# Mutations in a minibinder against peptidase S1

The target was peptidase S1 from Alphaproteobacteria.

Target sequence: MGRTAGGSTAAAQSGPDWSRPARYGDISLSSGFRSDPRRVSVVSGGRNRASDTASGCRGWVATAPDVQLTYQAGSVLPLILSVDSTSDTTLLVNDPNGRWHCDDDGGNDGLNPALTFSEPLSGVYDIWIGSYRQGENAQATLSISELYSE

Starting minibinder sequence: RKFFFASPIILSSEEKEQLMWALRAMAERPGGPNEAAKKRLYSIWERAYMSDEEDREAEYYMRLIDR

Predicted structure:
């Protein structure tokens, strides 16, 4: 009677991992981009509790980022990340310096989370759109903008 | 320009062009801009050394934004 040892991935145990390929793709933008906002359709949620990675952040996120943004900042325009969904979603971001950020607009209980980087860094932003409730997955739209939020 | 609440700043030609572009883009969109983005651009304009012509253009867009 042989039993094959089940391979379990360490992905769920490692939490959100900015080194993984983004699930909904990579975007490169430079400050002043004309198609503003840039929008990406995603499905929210995942198995990782955001507060385990970044104190004070809420929601449940995937291991891989949902979107990876490579951004070349200017000195004038902010960078605004926001999420539009009929469900309660969250936003978790790892910035080019490796710092974690989460929704800073309307509190953690807001339906449409947002993060504004007033003096944005140039580099790679790894972006997770989470669900507020464990186990929930909902259609959502990430908006990348220098002028607007959702 | 008001120095009462903020230090003046010097913008390069490219930064002035980006500011004007952003104000025009905000003025042209129905539904208006993100308020934090608007406040940031207005703050930069209020602190910046601008020519009379640049101030008139920026003020025109700001009137449209705030209509």
């Amino acid at each position: 009677m042989g039993r094959t040892a089940g391979g379990s991935t360490a992905a769920a145990q490692s939490g959100p991992d900015w080194s993984r390929p983004a699930r909904y793709g990579d975007i490169s933008l430079s400050s002043g981009f004309r198609s503003d906002p840039r929008r990406v359709s995603v499905v929210s949620g995942g198995r990782n509790r955001a507060s385990d990675t970044a104190s004070g952040c809420r929601g449940w996120v995937a291991t891989a980022p949902d979107v990876q943004l490579t951004y070349q900042a200017g000195s004038v325009l902010p960078l605004i990340l926001s999420v539009d969904s009929t469900s309660d979603t969250t936003l978790l971001v790892n910035d080019p310096n490796g710092r974690w950020h989460c929704d800073d607009d309307g509190g953690n209980d807001g339906l449409n989370p947002a993060l504004t980087f007033s003096e944005p860094l140039s580099g790679v932003y790894d972006i997770w759109i989470g669900s507020y409730r464990q186990g929930e997955n909902a259609q959502a739209t990430l908006s990348i903008s220098e002028l607007y939020s959702e | 320009r008001k120095f009462f609440f903020a230090s003046p700043i010097i913008l390069s030609s490219e930064e002035k062009e980006q500011l004007m572009w952003a104000l025009r883009a905000m003025a042209e969109r129905p539904g208006g801009p993100n308020e934090a983005a608007k406040k940031r651009l207005y703050s930069i304009w209020e602190r910046a050394y601008m020519s009379d012509e640049e101030d008139r253009e920026a003020e025109y867009y700001m009137r449209l934004i705030d209509r």

All structures and effects on binding were predicted by computation, and none was measured experimentally.

## R29K

Binder loop residue R29, which lay against target Y148 and near the like charge of target R39, was changed to lysine. The design came out level with the starting sequence in the prediction. K29 still touched Y148, and exchanging one flexible cation for another probably altered little. The starting design remained the parent sequence, the best so far and the basis for further mutations.

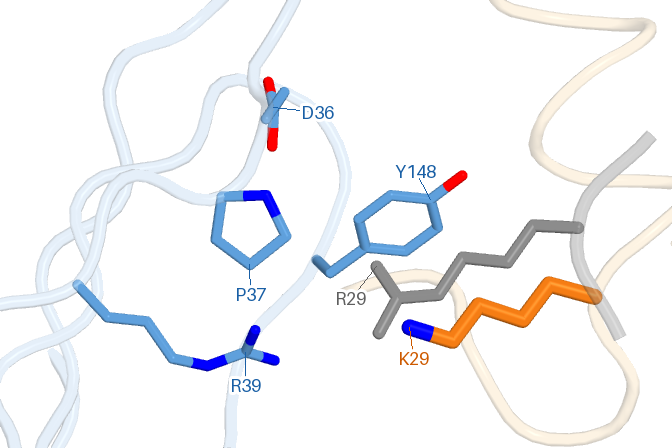
R29K near target D36, P37, R39 and Y148, with the old side chain in gray, the new one in orange and target residues in blue. Throughout, dashed lines are the polar contacts of just the one model drawn; the text counts only contacts that most of the models share.

## L19Y

In the binder's first helix, L19 rested on target V76 and was replaced by tyrosine. This mutation was expected to hurt and was not kept. No reliable binding pose emerged, so the cause was uncertain, although the larger ring may have fitted poorly beside V76.

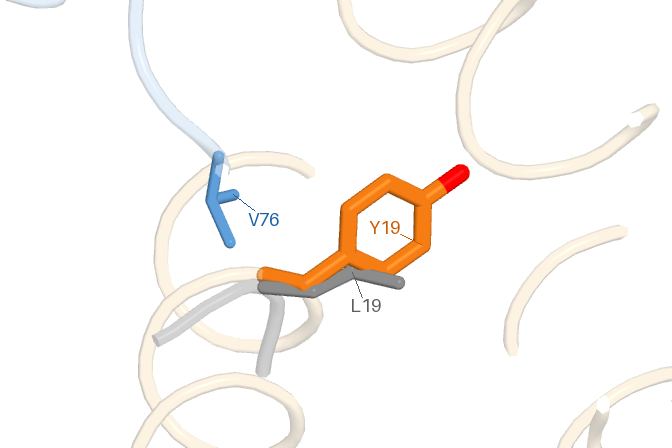
L19Y beside target V76.

## A22E

Glutamate replaced A22, a first-helix residue that only grazed target L77 and L147. The design came out behind the parent sequence in the prediction. It could not be placed on the target with confidence; plausibly, a longer, charged side chain was ill suited to the space beside two leucines.

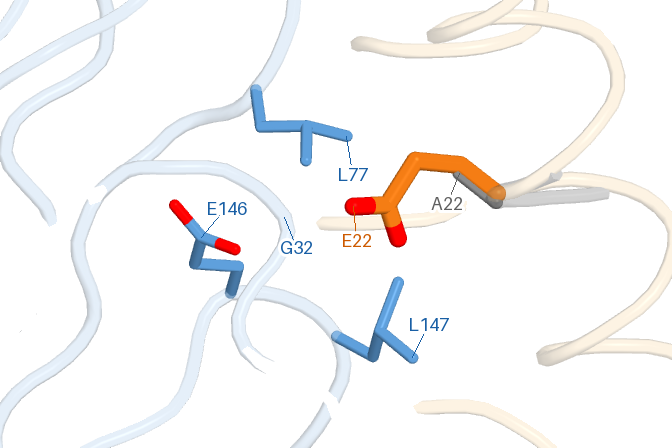
A22E laid onto the parent's pose, with target G32, L77, E146 and L147.

## R29Y

Binder R29, still against target Y148 and close to target R39, was next changed to tyrosine. The design was expected to be a much stronger binder and became the parent sequence. Y29 kept the contact with Y148, and binder A37 gained one with target P78. Relief of charge repulsion may have contributed, together with a good fit of the aromatic ring against Y148.

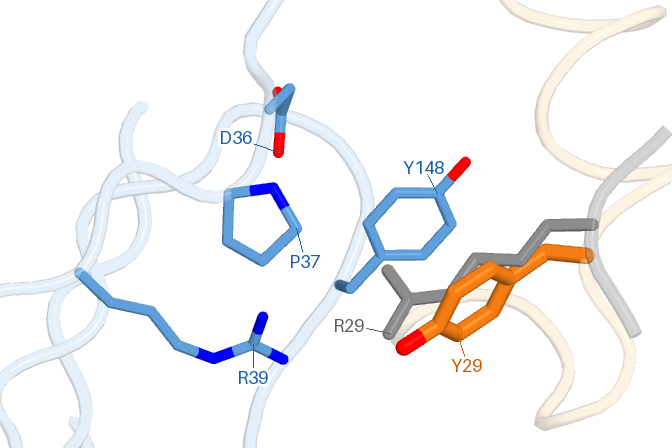
R29Y with target D36, P37, R39 and Y148.

## I44K

In the binder's second helix, I44 contacted target V76 and was mutated to lysine. The prediction put this design far behind the parent sequence. Its binding pose was uncertain, but the mutation probably spoiled a hydrophobic contact by bringing a charge, which prefers water, next to the valine.

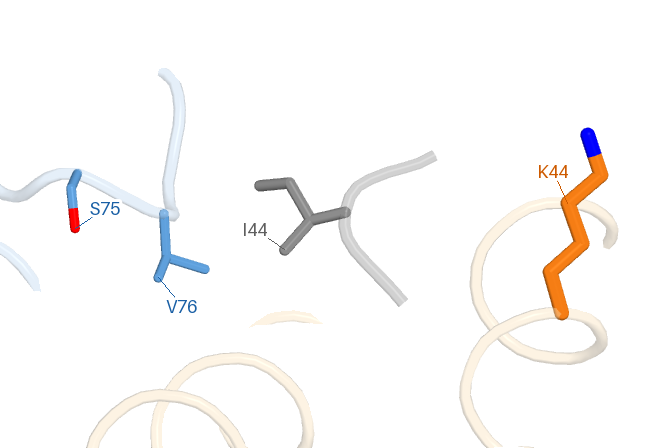
I44K superimposed on the parent's pose, with target S75 and V76.

## L19V/G32K

Two binder residues changed together: first-helix L19, which touched target V76, and loop residue G32, which brushed target Y148. The pair was expected to hurt considerably and was discarded. V19 still reached V76, whereas K32 made no lasting contact. Binder R40 gained a contact with V76 but lost its salt bridge to target E119, and binder L41 came away from V76. These shifts may explain the decline, which could not be assigned to either mutation alone.

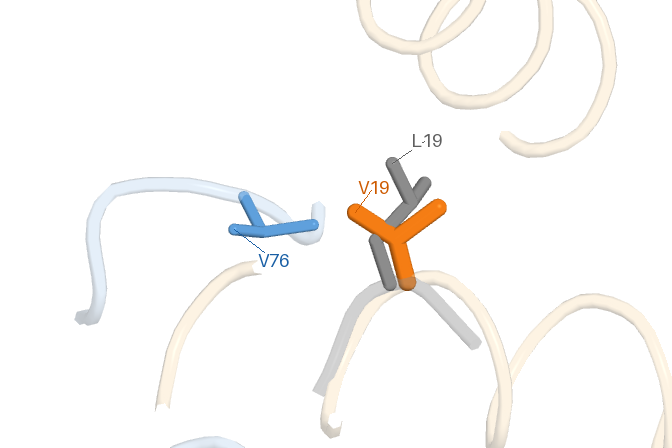
L19V beside target V76.

## Y29M

Methionine replaced binder Y29, the loop residue lying against target Y148. The design was expected to be a much weaker binder, so tyrosine stayed. M29 touched target L147 and Y148, but binder W21 lost its contact with L147 and the backbone of binder A25 lost its hydrogen bond to Y148. An uncharged side chain was apparently not enough here; the rigid ring may have helped seat the neighboring helix.

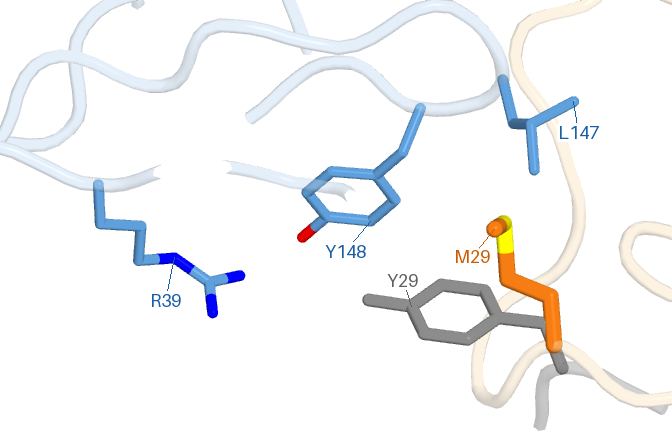
Y29M with target R39, L147 and Y148.

## R40A

Binder R40, in the second helix, hydrogen-bonded to the backbone of target S75, V76 and S118 and formed a salt bridge with target E119. Shortening it to alanine left the design far behind in the prediction. A40 had no persistent target contact, and binder A37 lost touch with target P78. Arginine probably acted as an anchor, since its long side chain can reach several backbone carbonyls while pairing with an acid.

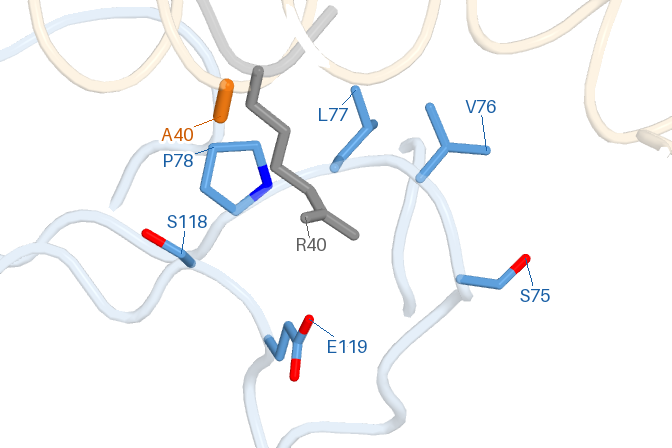
R40A with target S75, V76, L77, P78, S118 and E119.

## A36V/A37P

Early in the second helix, binder A36 touched target T116, and binder A37 touched target P78 and L147. Changing them to valine and proline, respectively, was expected to hurt greatly. No dependable pose was obtained. Proline lacks a backbone amide hydrogen and valine is a poor helix former, so either could have distorted this segment, but their effects were not separated.

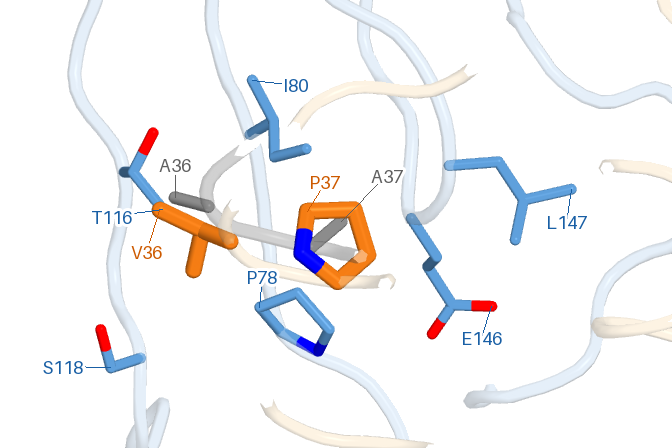
A36V/A37P with target P78, I80, T116, S118, E146 and L147.

## Y29R/P30K

In the binder loop, Y29, which contacted target Y148, was returned to arginine, while P30, which had no stable target contact, became lysine. This design came out behind in the prediction, and the parent sequence was retained. R29 still touched Y148, and K30 found no partner, so the contacts did not explain the result. Loss of the ring, positive charge near target R39 and a looser loop were all possible causes.

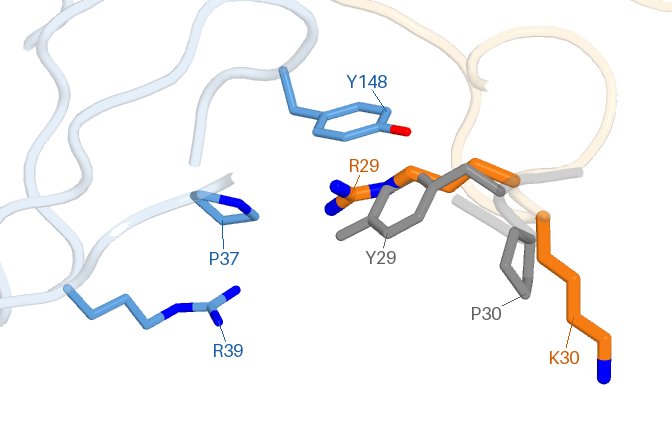
Y29R/P30K with target P37, R39 and Y148.

## P33I

Binder loop residue P33, in only glancing contact with target L147 and Y148, was mutated to isoleucine. The design came out far ahead in the prediction and became the parent sequence, now carrying R29Y/P33I. I33 settled against Y148. The backbone of binder Y29 gained a hydrogen bond to Y148, and binder G32 formed a backbone-to-backbone hydrogen bond with target S149, although Y29 no longer packed against Y148, nor binder L19 against target V76. Isoleucine probably supplied hydrophobic surface while freeing the loop to align with the target's backbone.

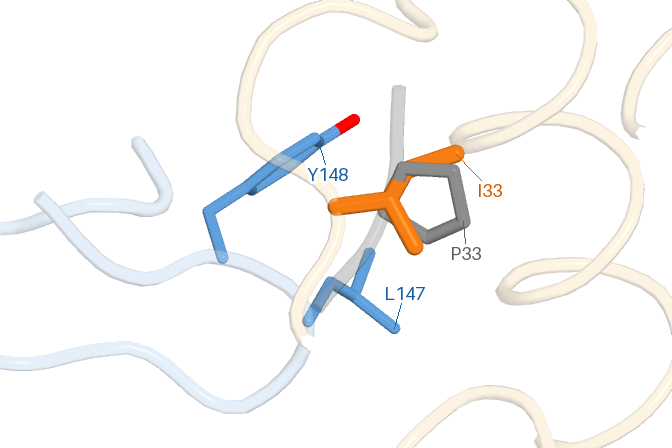
P33I beside target L147 and Y148.

## I44F

Phenylalanine replaced I44, the second-helix residue resting on target V76. Predicted binding was essentially unchanged, and isoleucine was kept. F44 maintained the V76 contact, though binder R40 lost its salt bridge to target E119. Taken with I44K, this suggested that hydrophobic character mattered more here than exact shape.

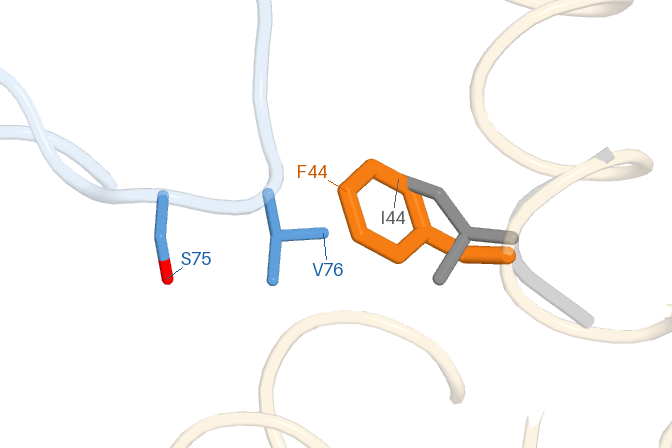
I44F beside target S75 and V76.

## A22I

Binder A22, lightly touching target L77 and L147 from the first helix, was changed to isoleucine. The result was expected to be a far weaker binder than the parent sequence. Its position on the target was not established with confidence. Because both a charged and a hydrophobic replacement fared poorly, limited room seemed the likeliest shared explanation.

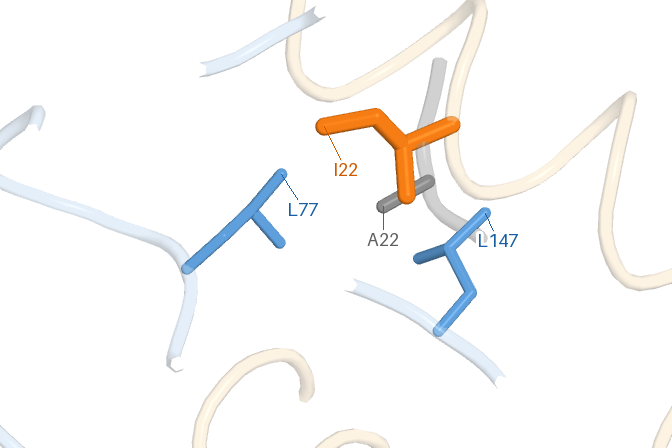
A22I with target L77 and L147.

## G31E

Glutamate was introduced at binder G31, a loop position that just skimmed target Y148. The mutation was expected neither to help nor to hurt and was not carried forward. E31 remained in marginal contact with Y148, while binder R40 lost a contact with target P78. The new side chain probably faced solvent, where a charge costs little.

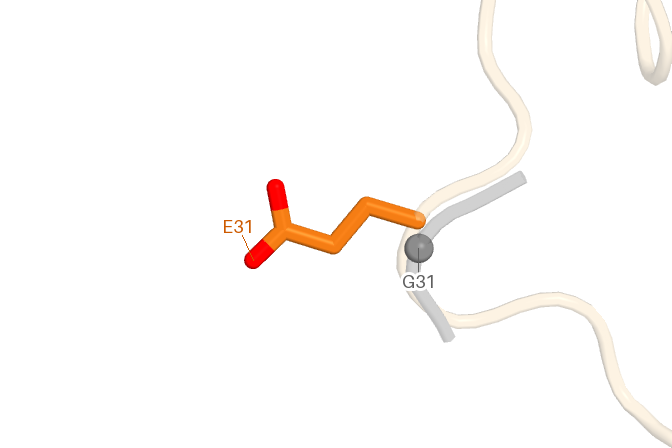
G31E, with no target residue close enough to be drawn.

## A22G/A36F

Binder A22, which grazed target L77 and L147, became glycine, and second-helix A36, which by then only grazed target T116, became phenylalanine. Together the mutations were expected to help, and both joined the parent sequence. G22 made only slight contact with L147, whereas F36 spread across target P78, T116 and S118. Binder Q18, W21 and A37 gained contacts with target V76, F33 and L147, respectively, while binder R40 lost packing against P78 and S118. The ring may have covered unused surface, and glycine may have let the first helix sit closer, but neither mutation was tested alone.

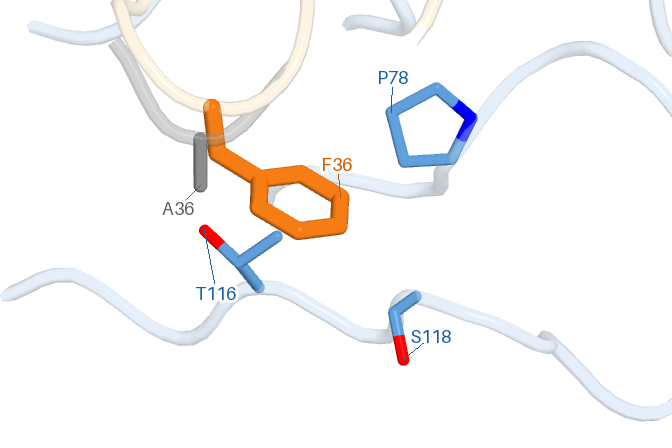
A36F with target P78, T116 and S118.

## M26F

Binder M26, which met target L147 from the first helix, was replaced by phenylalanine. The prediction placed the design about even with the parent sequence, which was retained. F26 reached both L147 and target Y148. The position seemed to accept either hydrophobic side chain, with no evident benefit from the added contact.

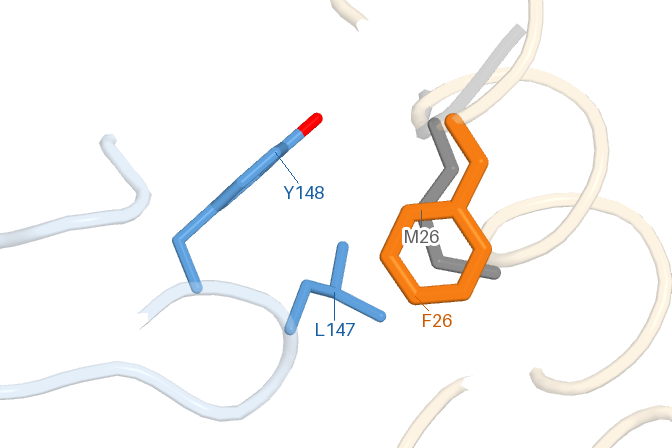
M26F beside target L147 and Y148.

## I33P

Binder I33, lying against target Y148, was changed back to proline. The reversion came out behind in the prediction and was dropped. P33 only brushed target L147 and Y148. The backbone hydrogen bonds from binder Y29 to Y148 and from binder G32 to target S149 disappeared, as did the contact of binder A37 with target P78. A new hydrogen bond between Y29 and target R39 apparently did not compensate, supporting the inference that proline held the loop in a less suitable shape.

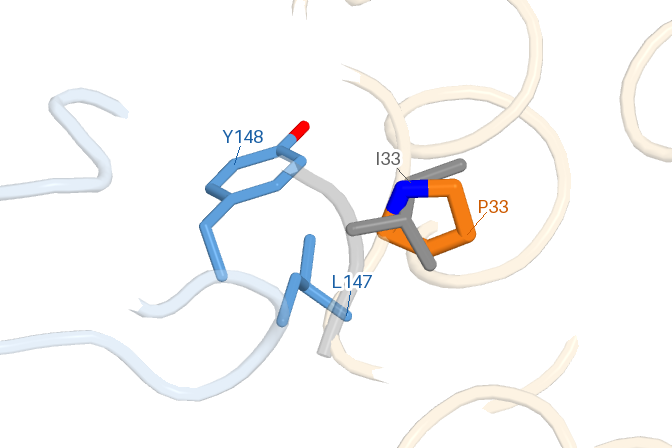
I33P beside target L147 and Y148.

## R40V

Valine replaced binder R40, which hydrogen-bonded to the backbone of target V76 and S118 and paired with target E119. The design was expected to be a weaker binder, and arginine was retained. V40 scarcely reached V76, and binder Q18 lost both its hydrogen bond to the backbone of target S31 and its contact with target L77. As with alanine, a short nonpolar side chain presumably could not stand in for arginine's polar network.

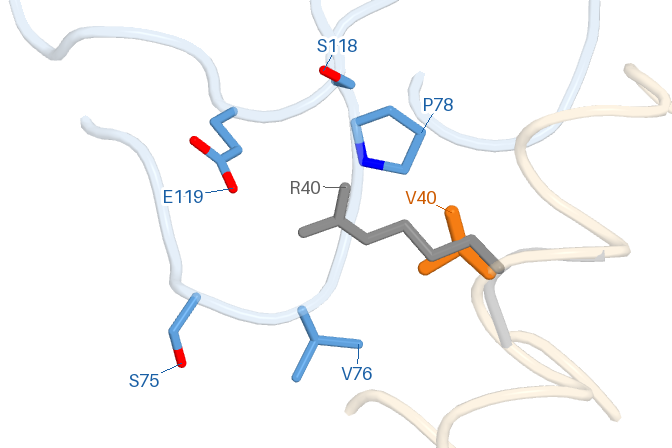
R40V with target S75, V76, P78, S118 and E119.

## Final sequence and interface preferences

The best design overall carried A22G/R29Y/P33I/A36F. It came out far ahead of the starting sequence in the prediction, with a confidently modelled interface.

Final sequence: RKFFFASPIILSSEEKEQLMWGLRAMAEYPGGINEFAKKRLYSIWERAYMSDEEDREAEYYMRLIDR

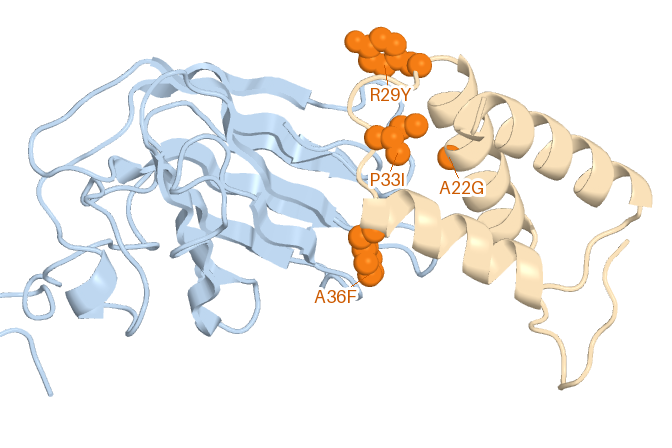
The final complex, with the target in pale blue, the binder in pale orange and side chains that differ from the start as orange spheres.

The predictions favored a binder that covered the target's hydrophobic loop residues V76, L77, P78, L147 and Y148 and hydrogen-bonded to the nearby backbone. In the binder loop, they favored tyrosine at 29 and isoleucine at 33, beside target Y148. In the second helix, they favored arginine at 40, to reach the target backbone and E119, and a hydrophobic residue at 44, against target V76. A small residue suited binder position 22, where glycine was expected to help in combination with phenylalanine at 36, and position 26 accepted methionine or phenylalanine.

Several other binder residues carried the modelled interface but were never varied. E15 and Q18 hydrogen-bonded to target S75 and S31, respectively; W21 lay across target G32, F33, R34, L77 and L147; N34 hydrogen-bonded with target L147 and S149; and L41 rested on target L77.

On the binder, the predictions disfavored larger side chains at 22, tyrosine at 19, methionine or a cation at 29, proline at 33, short nonpolar residues at 40 and lysine at 44, as well as the pairs L19V/G32K and A36V/A37P.